Researcher: What surface does this nanobody cover on its target, a bacterial phytanoyl-CoA dioxygenase?

Modeller: Mostly loops, with neighbouring pieces of helix and strand, mixing charged side chains with nonpolar patches. All structures and binding changes here are computed predictions, not observations.

Researcher: The target sequence is: MGVCPVAEEHVRFYSENGYVQFKGFFSREEVAALGEALDQAVANKRERIIGQKGPVAENYALVFNQLVNLWTDYSAVKPYSFHPRLAESARRLAECRHVRIYHDHALIKPPGEKSRETNWHQDAPYWPMEPVGALSAWVAVDDVDLSNGCMQFIPGSHKYGRLEPIKLGVDGESIVDRMKQAGQPVGEPVVMDMPAGGVTFHHGCLFHYATPNRSDRPRRAFAIIYIPDYAVFRGGKEAAGAGDEMEAGKPWDHPLHPILAGEP

The starting nanobody is: QVQLQESGGGLVQPGGSLRLSCIASGRTSSISFMGWFRQVPGKERTFVSGILWRSGFAYYVNSVKGRFTISRDRAKNTVYLQMNSLKPEDTAVYYCAANDSAPRERYWGQGTQVTVSS

Modelled complex:
């Protein structure tokens, strides 16, 4: 378990750059156990691949496969989804009194020559909250580098706020290209290579990208999205399915969004 | 525990400017977030802008970005909202909020009316 590694210097870095990386957050033993739990969940849930229908859905499957809300069905995954060191880290980075979980998800990037990039995008356009202060912890279950779909970030791009979404799996869709066409400055990317057990935290509005997986094995990552206490539900649909049971303008107070760290 | 007092509202013509202030008093050491919400009669309060107390990182709803600027003075326990290029659609009661941005929290001011009309 260990002590939360987030210090004041990391909070300042996160505020300015929109991400922070810890290359040794978990031991290889800890993430190996997570990997086993994820492999079982994927084997049992193959039919619940999140995507679109038709040709776009086929291209999306080449980008990555994702399963959401694993903690609700898989007791072996839940200790990682609710991991107290991750949640407290997220709380400190978000500078809030408490964080709730939005959802967890497994992110499996398929290998081989047909594997596709996860093009430049923000997560926040899909999240029905205001302000967008939510952030993701991204846990490397396998070693990651440019050859197998590690993430890249554009430092400071979270400061643009929530922008129009792009559709992943649609050829030519890049939020970076859209910004450049609009004459907005876009910084240089940084690469988030790290061994298994490394973790990044990134702001929901941060521009990020992952290379294709050109290795011979699927690349597994596990992510948790945290909602800071100052964000309210904006209304509409949301991935956990609780949207009809919450009121717009109110806190995310629902059994599918429990507090994971900090005071109520 | 925390009391919030807004000031700076009023009547202004389209394209004009106003500056709202909100002073926090009481047990202010717990403040981690301060912000502004607004409410038009018959509608829910909606988020306008907020600031993380320690870092000063600012959030804006898209409709005000570029026109409104939030800032804080930690020594005075005060948050400010500079509202430029005001539009009739900005007409509302503006509420200061602290710590939790949730509308059910007890850390709300009484509100200050902003009216943008020719």
């Amino acid at each position: 378990m260990g002590v939360c590694p987030v210090a004041e210097e990391h909070v300042r870095f996160y505020s300015e750059n929109g991400y922070v990386q810890f290359k040794g957050f978990f031991s290889r033993e800890e993430v190996a156990a997570l990997g086993e739990a994820l492999d079982q969940a994927v084997a049992n849930k193959r039919e619940r691949i999140i995507g679109q229908k038709g040709p776009v859905a086929e291209n999306y499957a080449l980008v990555f496969n994702q399963l959401v809300n694993l903690w609700t069905d898989y007791s072996a995954v839940k200790p990682y989804s609710f991991h107290p060191r991750l949640a407290e880290s997220a709380r400190r980075l978000a500078e809030c009194r408490h964080v709730r979980i939005y959802h967890d998800h497994a992110l499996i990037k398929p290998p081989g020559e047909k594997s596709r990039e996860t093009n430049w995008h923000q997560d926040a356009p899909y999240w029905p909250m205001e302000p967008v202060g939510a952030l993701s912890a991204w846990v490397a279950v396998d070693d990651v580098d440019l050859s197998n779909g590690c993430m890249q970030f554009i430092p400071g791009s979270h400061k643009y706020g929530r922008l129009e979404p792009i559709k992943l799996g649609v050829d030519g869709e890049s939020i970076v290209d859209r910004m450049k066409q609009a004459g907005q400055p876009v910084g240089e990317p940084v690469v988030m290579d790290m061994p298994a057990g490394g973790v990044t935290f990134h702001h929901g509005c941060l521009f990020h990208y992952a290379t294709p997986n050109r290795s011979d094995r699927p690349r597994r990552a596990f992510a948790i999205i945290y909602i800071p206490d100052y964000a309210v539900f904006r209304g509409g649909k949301e991935a956990a399915g609780a949207g009809d049971e919450m009121e717009a303008g109110k806190p995310w107070d629902h059994p599918l969004h429990p507090i994971l760290a900090g005071e109520p | 525990q925390v009391q919030l007092q807004e000031s700076g509202g009023g009547l202004v013509q389209p394209g004009g400017s106003l500056r709202l202030s909100c002073i926090a008093s009481g047990r202010t050491s717990s403040i981690s977030f301060m912000g502004w919400f607004r409410q038009v009669p018959g509608k829910e309060r909606t988020f306008v802008s907020g600031i993380l107390w320690r870092s000063g990182f600012a959030y804006y709803v898209n409709s005000v970005k570029g026109r409104f600027t939030i800032s804080r003075d930690r020594a005075k326990n005060t948050v400010y909202l500079q509202m430029n290029s005001l539009k009739p659609e900005d007409t509302a009661v503006y509420y200061c909020a602290a710590n939790d941005s949730a509308p059910r929290e007890r850390y709300w001011g009484q509100g200050t009316q902003v009216t943008v009309s020719s």

Numbering runs sequentially along each chain, not by an antibody scheme. The first variant changes the binder's Phe33 to Ile, Phe57 to Tyr and Ser101 to Gly. Phe33 in CDR1 rests on the target's Tyr230, Phe57 in CDR2 on His158, and Ser101 in CDR3 grazes Asp229. Would it lose grip?

Modeller: Yes, its predicted grip loosens greatly, and no reliable pose emerges. Altered aromatic packing could be responsible, but the three substitutions cannot be separated. The starting design remains the reference, the best so far.

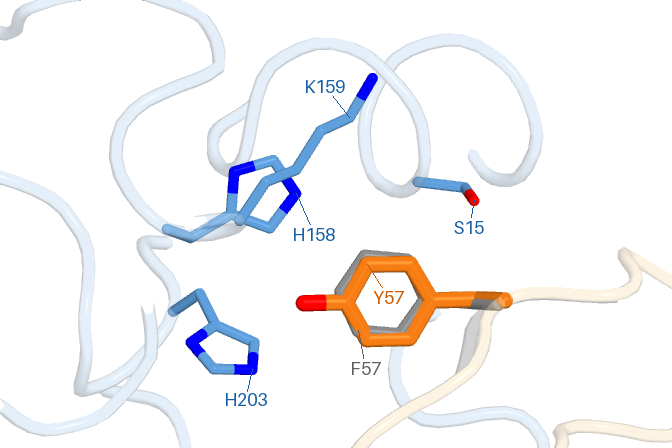
Phe57 to Tyr on the earlier pose near the target's His158 and Lys159, with the old side chain gray, the new one orange and target residues blue. In every panel, a dashed line is a polar contact in that particular model; the description keeps to bonds found in a majority of the models.

Researcher: Take Ser101 to Leu with Pro103 to Ser, both in CDR3. Ser101 grazes the target's Asp229, and Pro103 lies against Pro251. Does the pair hurt binding?

Modeller: No, it is predicted to help, and becomes the reference. Leu101 packs against the target's Arg97, and the backbones of Leu101 and the binder's Ala102 hydrogen-bond to that arginine. Ser103 only brushes it. The added nonpolar bulk, the removal of a rigid proline, or both may let the loop settle there.

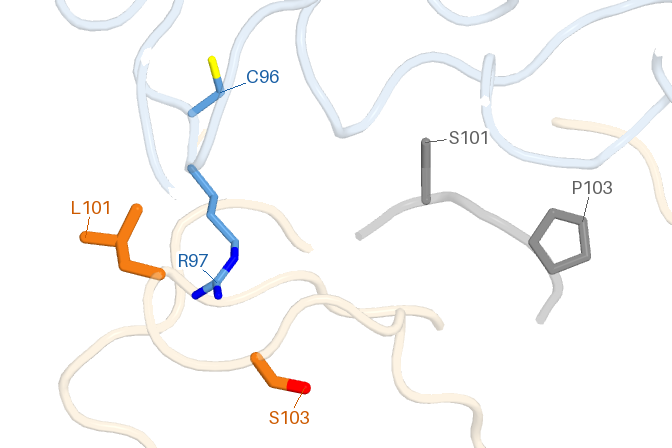
Ser101 to Leu and Pro103 to Ser beside the target's Cys96 and Arg97.

Researcher: Ser55 to Asn, in CDR2, where the serine's backbone and side chain both hydrogen-bond to the target's Glu95: keep or toss?

Modeller: Toss; predicted binding is far worse, with no dependable pose. Asparagine can donate hydrogen bonds too, but its longer side chain probably fits poorly where a short hydroxyl and the backbone hold the same glutamate.

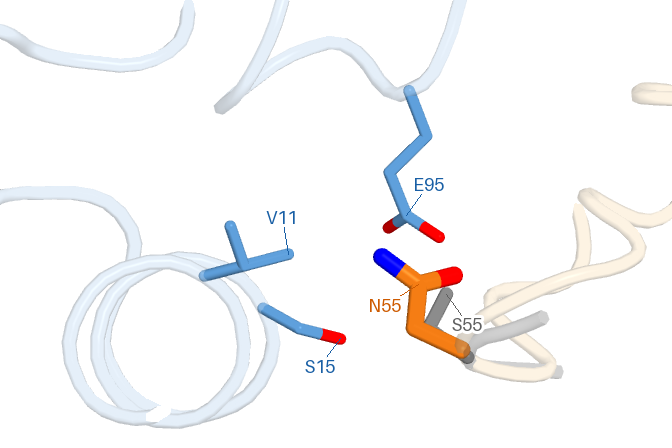
Ser55 to Asn on the earlier pose, near the target's Val11, Ser15 and Glu95.

Researcher: In CDR2, consider Arg54 to Lys with Tyr59 to Gln. Arg54 forms a salt bridge with the target's Glu8. Tyr59 covers Pro131, Val132 and Gly133 and hydrogen-bonds to His203. Should I worry about binding?

Modeller: Yes, it is predicted to worsen sharply, and the pose becomes uncertain. Lysine keeps the charge but has different hydrogen-bonding geometry, while glutamine lacks a broad ring. Either could matter, and neither is kept.

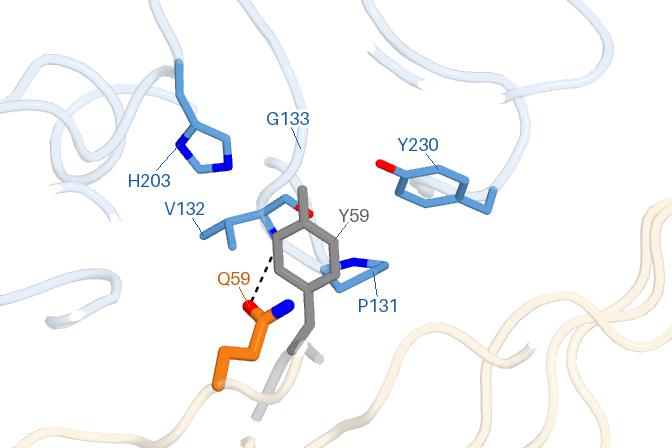
Tyr59 to Gln beside the target's Pro131, Val132, Gly133 and His203.

Researcher: Is Asp100 to Ser an improvement or a regression? This CDR3 aspartate only skims the target's Arg97.

Modeller: A predicted improvement, and the new reference. Serine also just skims Arg97. The binder's Leu101 gains packing against Cys96, while Ala102 loses its hydrogen bond to Arg97. These contacts do not clearly explain the gain.

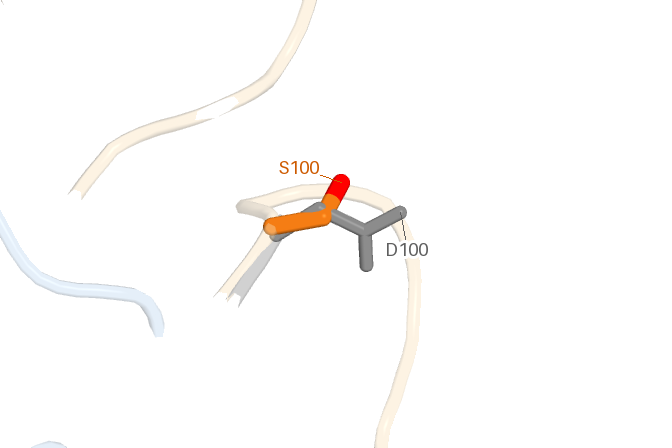
Asp100 to Ser, with no target residue close enough to be drawn.

Researcher: Suppose Ser32 goes to Thr in CDR1, with Ser100 to Gly and Ala102 to Asp in CDR3. Ser32 hardly reaches the target's Glu95, and the other two hardly reach Arg97. Would the grip loosen?

Modeller: No, the modelled grip tightens, so this becomes the reference. The pose shifts. Thr32 packs against the target's Cys96 and Arg97, and Gly100 brushes Asp229 and Tyr230. Asp102 forms a salt bridge with the target's Arg100, a hydrogen bond with His98 and a backbone-to-backbone bond with Asp229, and nestles against His98, Asp229 and Pro251.

Elsewhere, the binder's Ser30 and Asn99 engage Arg97 and Tyr59 reaches Tyr230, while its Phe33, Asn62 and Leu101 let go of Pro131, Arg162 and Cys96, respectively. An acid suits the site beside the target's Arg100, and glycine may help the loop bend, but the credit belongs to the set.

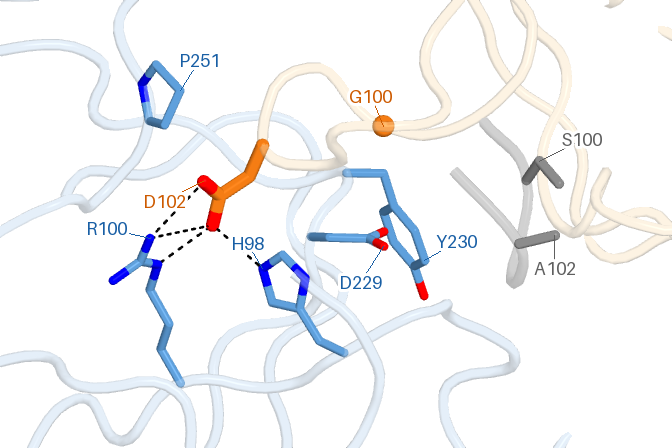
Ala102 to Asp and Ser100 to Gly among the target's His98, Arg100, Asp229, Tyr230 and Pro251.

Researcher: Does combining Phe33 to Val, Asn99 to Asp and Asp102 to Trp hurt? Phe33 meets the target's Tyr230, Asn99 in CDR3 leans on Arg97, and Asp102 holds that polar network.

Modeller: Yes, predicted binding suffers badly, leaving no trustworthy pose. Tryptophan cannot form the salt bridge and valine offers less packing surface, both plausible costs. The reference stays.

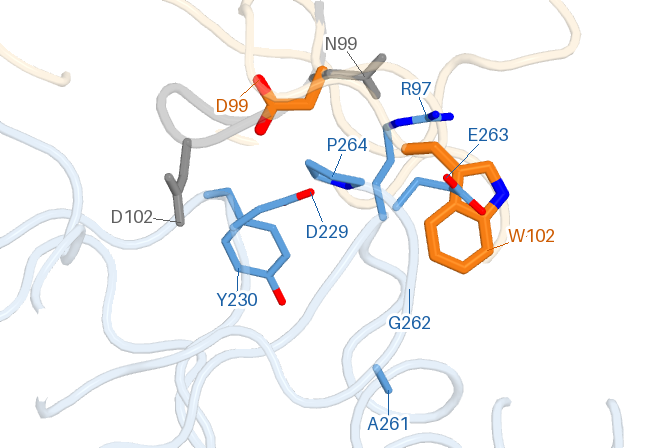
Asp102 to Trp and Asn99 to Asp on the earlier pose, near the target's Arg97, Asp229 and Tyr230.

Researcher: Leu101 to Thr with Arg104 to Gly: keep or toss? In the reference's CDR3, Leu101 touches the target's Val232, and Arg104 lies against Pro264 with a hydrogen bond between their backbones.

Modeller: Toss; computed binding worsens. Thr101 makes a backbone hydrogen bond to Arg97 instead, and Gly104 scarcely reaches Arg97 or Pro264. The binder's Ser30 and Thr32 release Arg97, and Tyr59 leaves Tyr230. Its Phe33 and Asn62 regain their earlier contacts and Asn99 meets Tyr230, but that apparently does not make up for the lost packing.

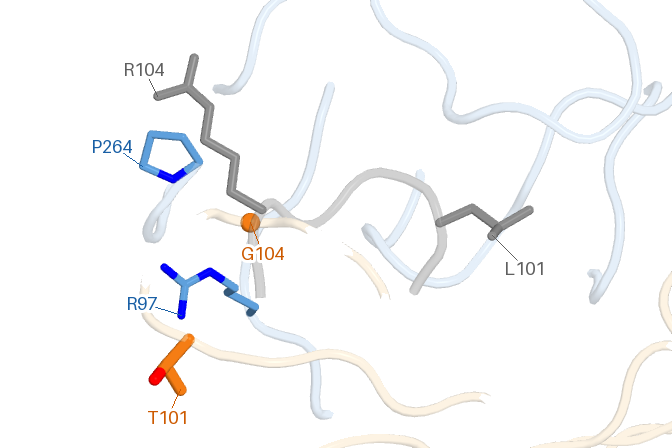
Leu101 to Thr and Arg104 to Gly near the target's Arg97 and Pro264.

Researcher: Consider Leu52 to Ile, Ser55 to Thr and Asp102 to Thr. Leu52 in CDR2 sits against the target's Glu95 and Tyr230, Ser55 bonds to Glu95, and Asp102 pairs with Arg100. Might this wreck binding?

Modeller: Yes, a large loss is predicted, so the reference stands. The pose shifts, and none of the new residues holds a steady contact. The binder's Ser30 and Thr32 again lose Arg97, and Tyr59 loses Tyr230. All three replacements branch close to the backbone, which may crowd these sites, and Thr102 also lacks the charge.

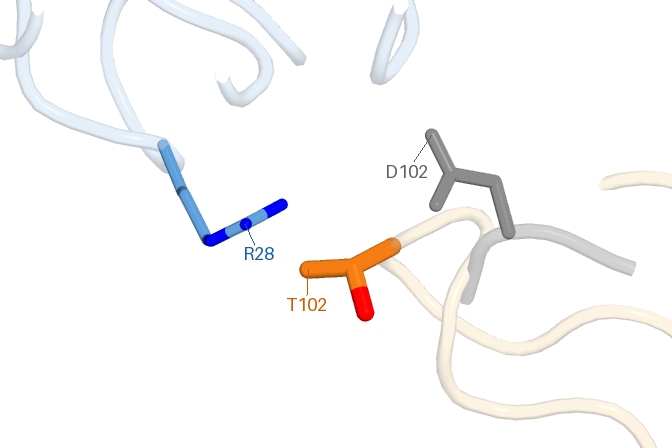
Asp102 to Thr in the shifted pose, with the target's Arg28.

Researcher: What about Thr32 to Glu, Phe33 to Met and Glu105 to Gln? Thr32 contacts the target's Cys96 and Arg97, Phe33 contacts Tyr230, and Glu105 in CDR3 rests on Arg97. Improvement or regression?

Modeller: A large predicted regression, without a convincing pose, so it is dropped. Possible costs include placing an acid near the target's Glu95, losing a ring and removing a charge beside Arg97.

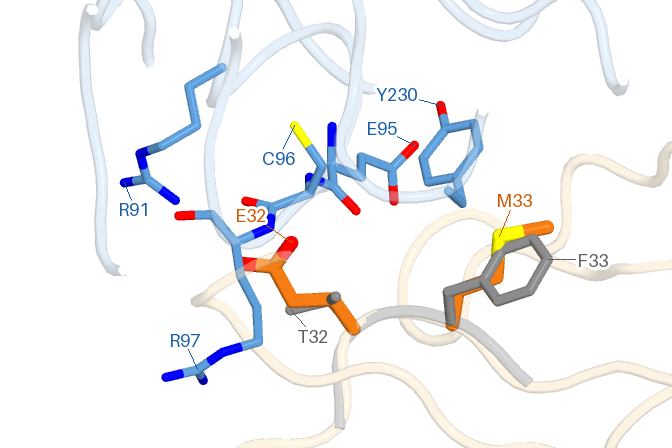
Thr32 to Glu and Phe33 to Met on the earlier pose, near the target's Glu95, Cys96, Arg97 and Tyr230.

Researcher: With Leu52 to Phe and Ser103 to Phe, would the binder lose grip? Leu52 packs against the target's Glu95 and Tyr230, and Ser103 now hydrogen-bonds to Arg97.

Modeller: Yes, its expected grip is much weaker, and no pose is reliable. Either ring may fit its site poorly, and Phe103 has no hydroxyl for Arg97. The reference is unchanged.

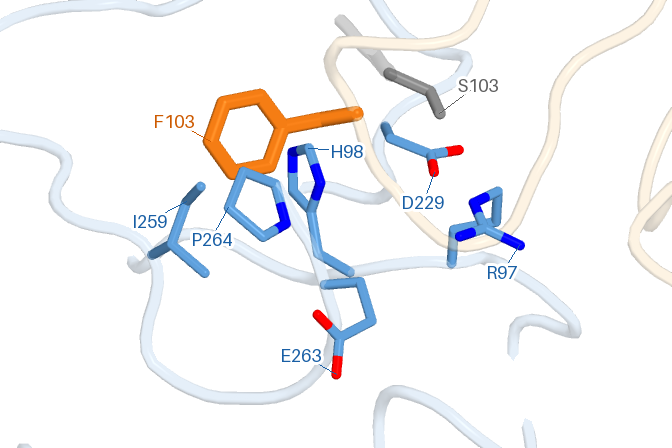
Ser103 to Phe on the earlier pose, near the target's Arg97, His98 and Asp229.

Researcher: Does Phe33 to Trp with Leu52 to Arg hurt binding? Both old residues press on the target's Tyr230, and Leu52 also on Glu95.

Modeller: Yes, severely in the prediction, so both are discarded. The binder adopts a different pose, where Arg52 packs against the target's Thr72 and Asp73, hydrogen-bonding to the first and forming a salt bridge with the second. Trp33 merely grazes Glu245. The new salt bridge seems a poor trade for the original fit around Tyr230.

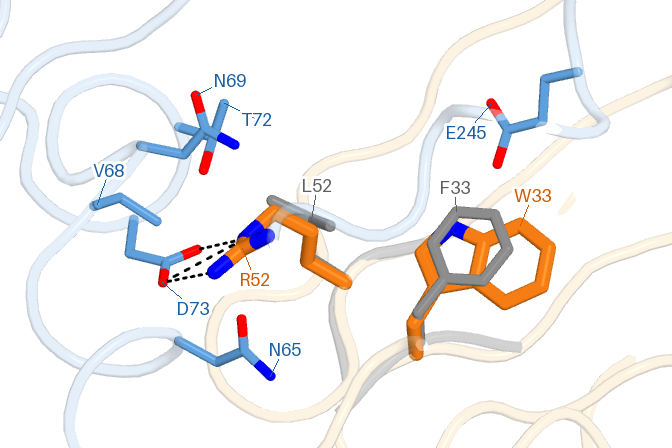
Leu52 to Arg and Phe33 to Trp in the new pose, near the target's Thr72, Asp73 and Glu245.

Researcher: Leu101 to Tyr, replacing the leucine against the target's Val232: keep or toss?

Modeller: Toss; predicted binding declines. The pose shifts, and Tyr101 packs against Arg97 with a backbone hydrogen bond to it. The surrounding contacts rearrange as they do in the Thr101 variant. Both lose Val232, suggesting that leucine's shape suits this pose.

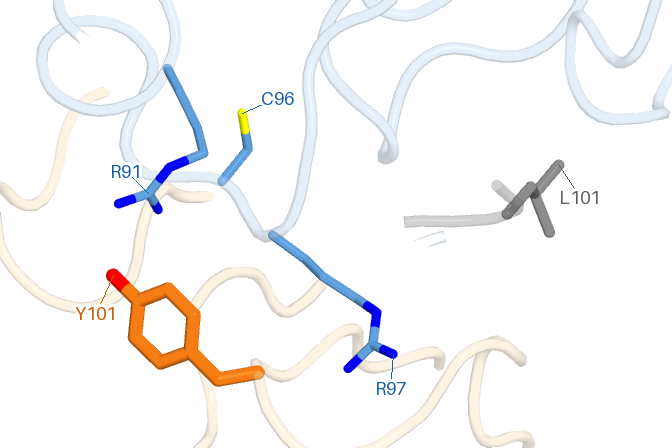
Leu101 to Tyr near the target's Arg91, Cys96 and Arg97.

Researcher: Should Thr32 to Val with Leu52 to Asn worry me? Thr32 lies against the target's Cys96 and Arg97, and Leu52 against Glu95 and Tyr230.

Modeller: Yes, modelled binding is far poorer, with no credible pose, and the pair is dropped. Valine removes a hydroxyl and asparagine makes a nonpolar contact polar; their shares of the loss are unknown.

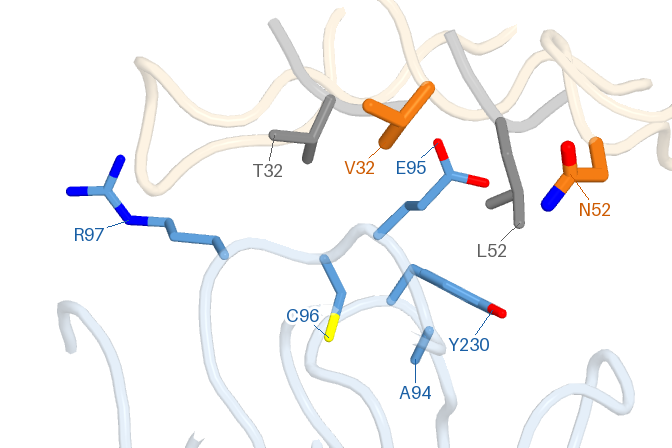
Leu52 to Asn and Thr32 to Val near the target's Glu95, Cys96, Arg97 and Tyr230.

Researcher: Which design is best overall?

Modeller: The one carrying Ser32 to Thr, Asp100 to Gly, Ser101 to Leu, Ala102 to Asp and Pro103 to Ser. It is predicted to bind far better than the start, with a confidently modelled interface. Its sequence is: QVQLQESGGGLVQPGGSLRLSCIASGRTSSITFMGWFRQVPGKERTFVSGILWRSGFAYYVNSVKGRFTISRDRAKNTVYLQMNSLKPEDTAVYYCAANGLDSRERYWGQGTQVTVSS

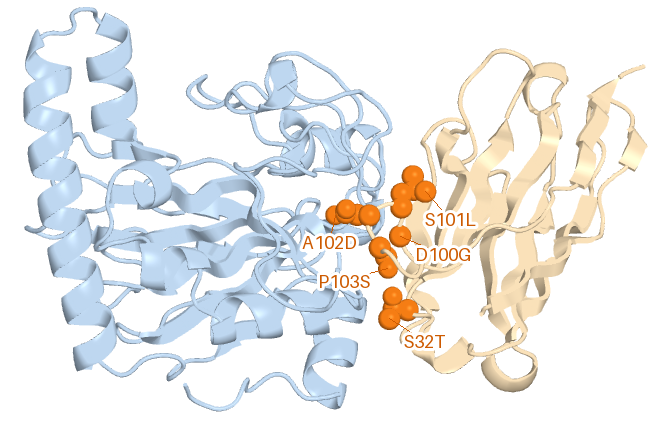
The whole final complex, with the target pale blue, the binder pale orange and side chains that differ from the start as orange spheres.

Researcher: What does this target want from a binder?

Modeller: The predictions favor a small hydroxyl at binder position 55 for the target's Glu95, and leucine at 101 for Val232. Single substitutions support both.

Evidence from combined changes favors an acid at 102 for the target's His98 and Arg100, compact polar residues at 32 and 103 around Arg97, and Phe33 and Leu52 against Tyr230. It also supports retaining the binder's Arg54 for Glu8, Phe57 for His158, Tyr59 over the Pro131 loop and Arg104 against Pro264. Position 100 makes little contact and fares well as serine or glycine.

The predictions argue against enlarging Ser55, reshaping the packing around the target's Tyr230, or giving up the charge at binder position 102, even for replacements that look conservative.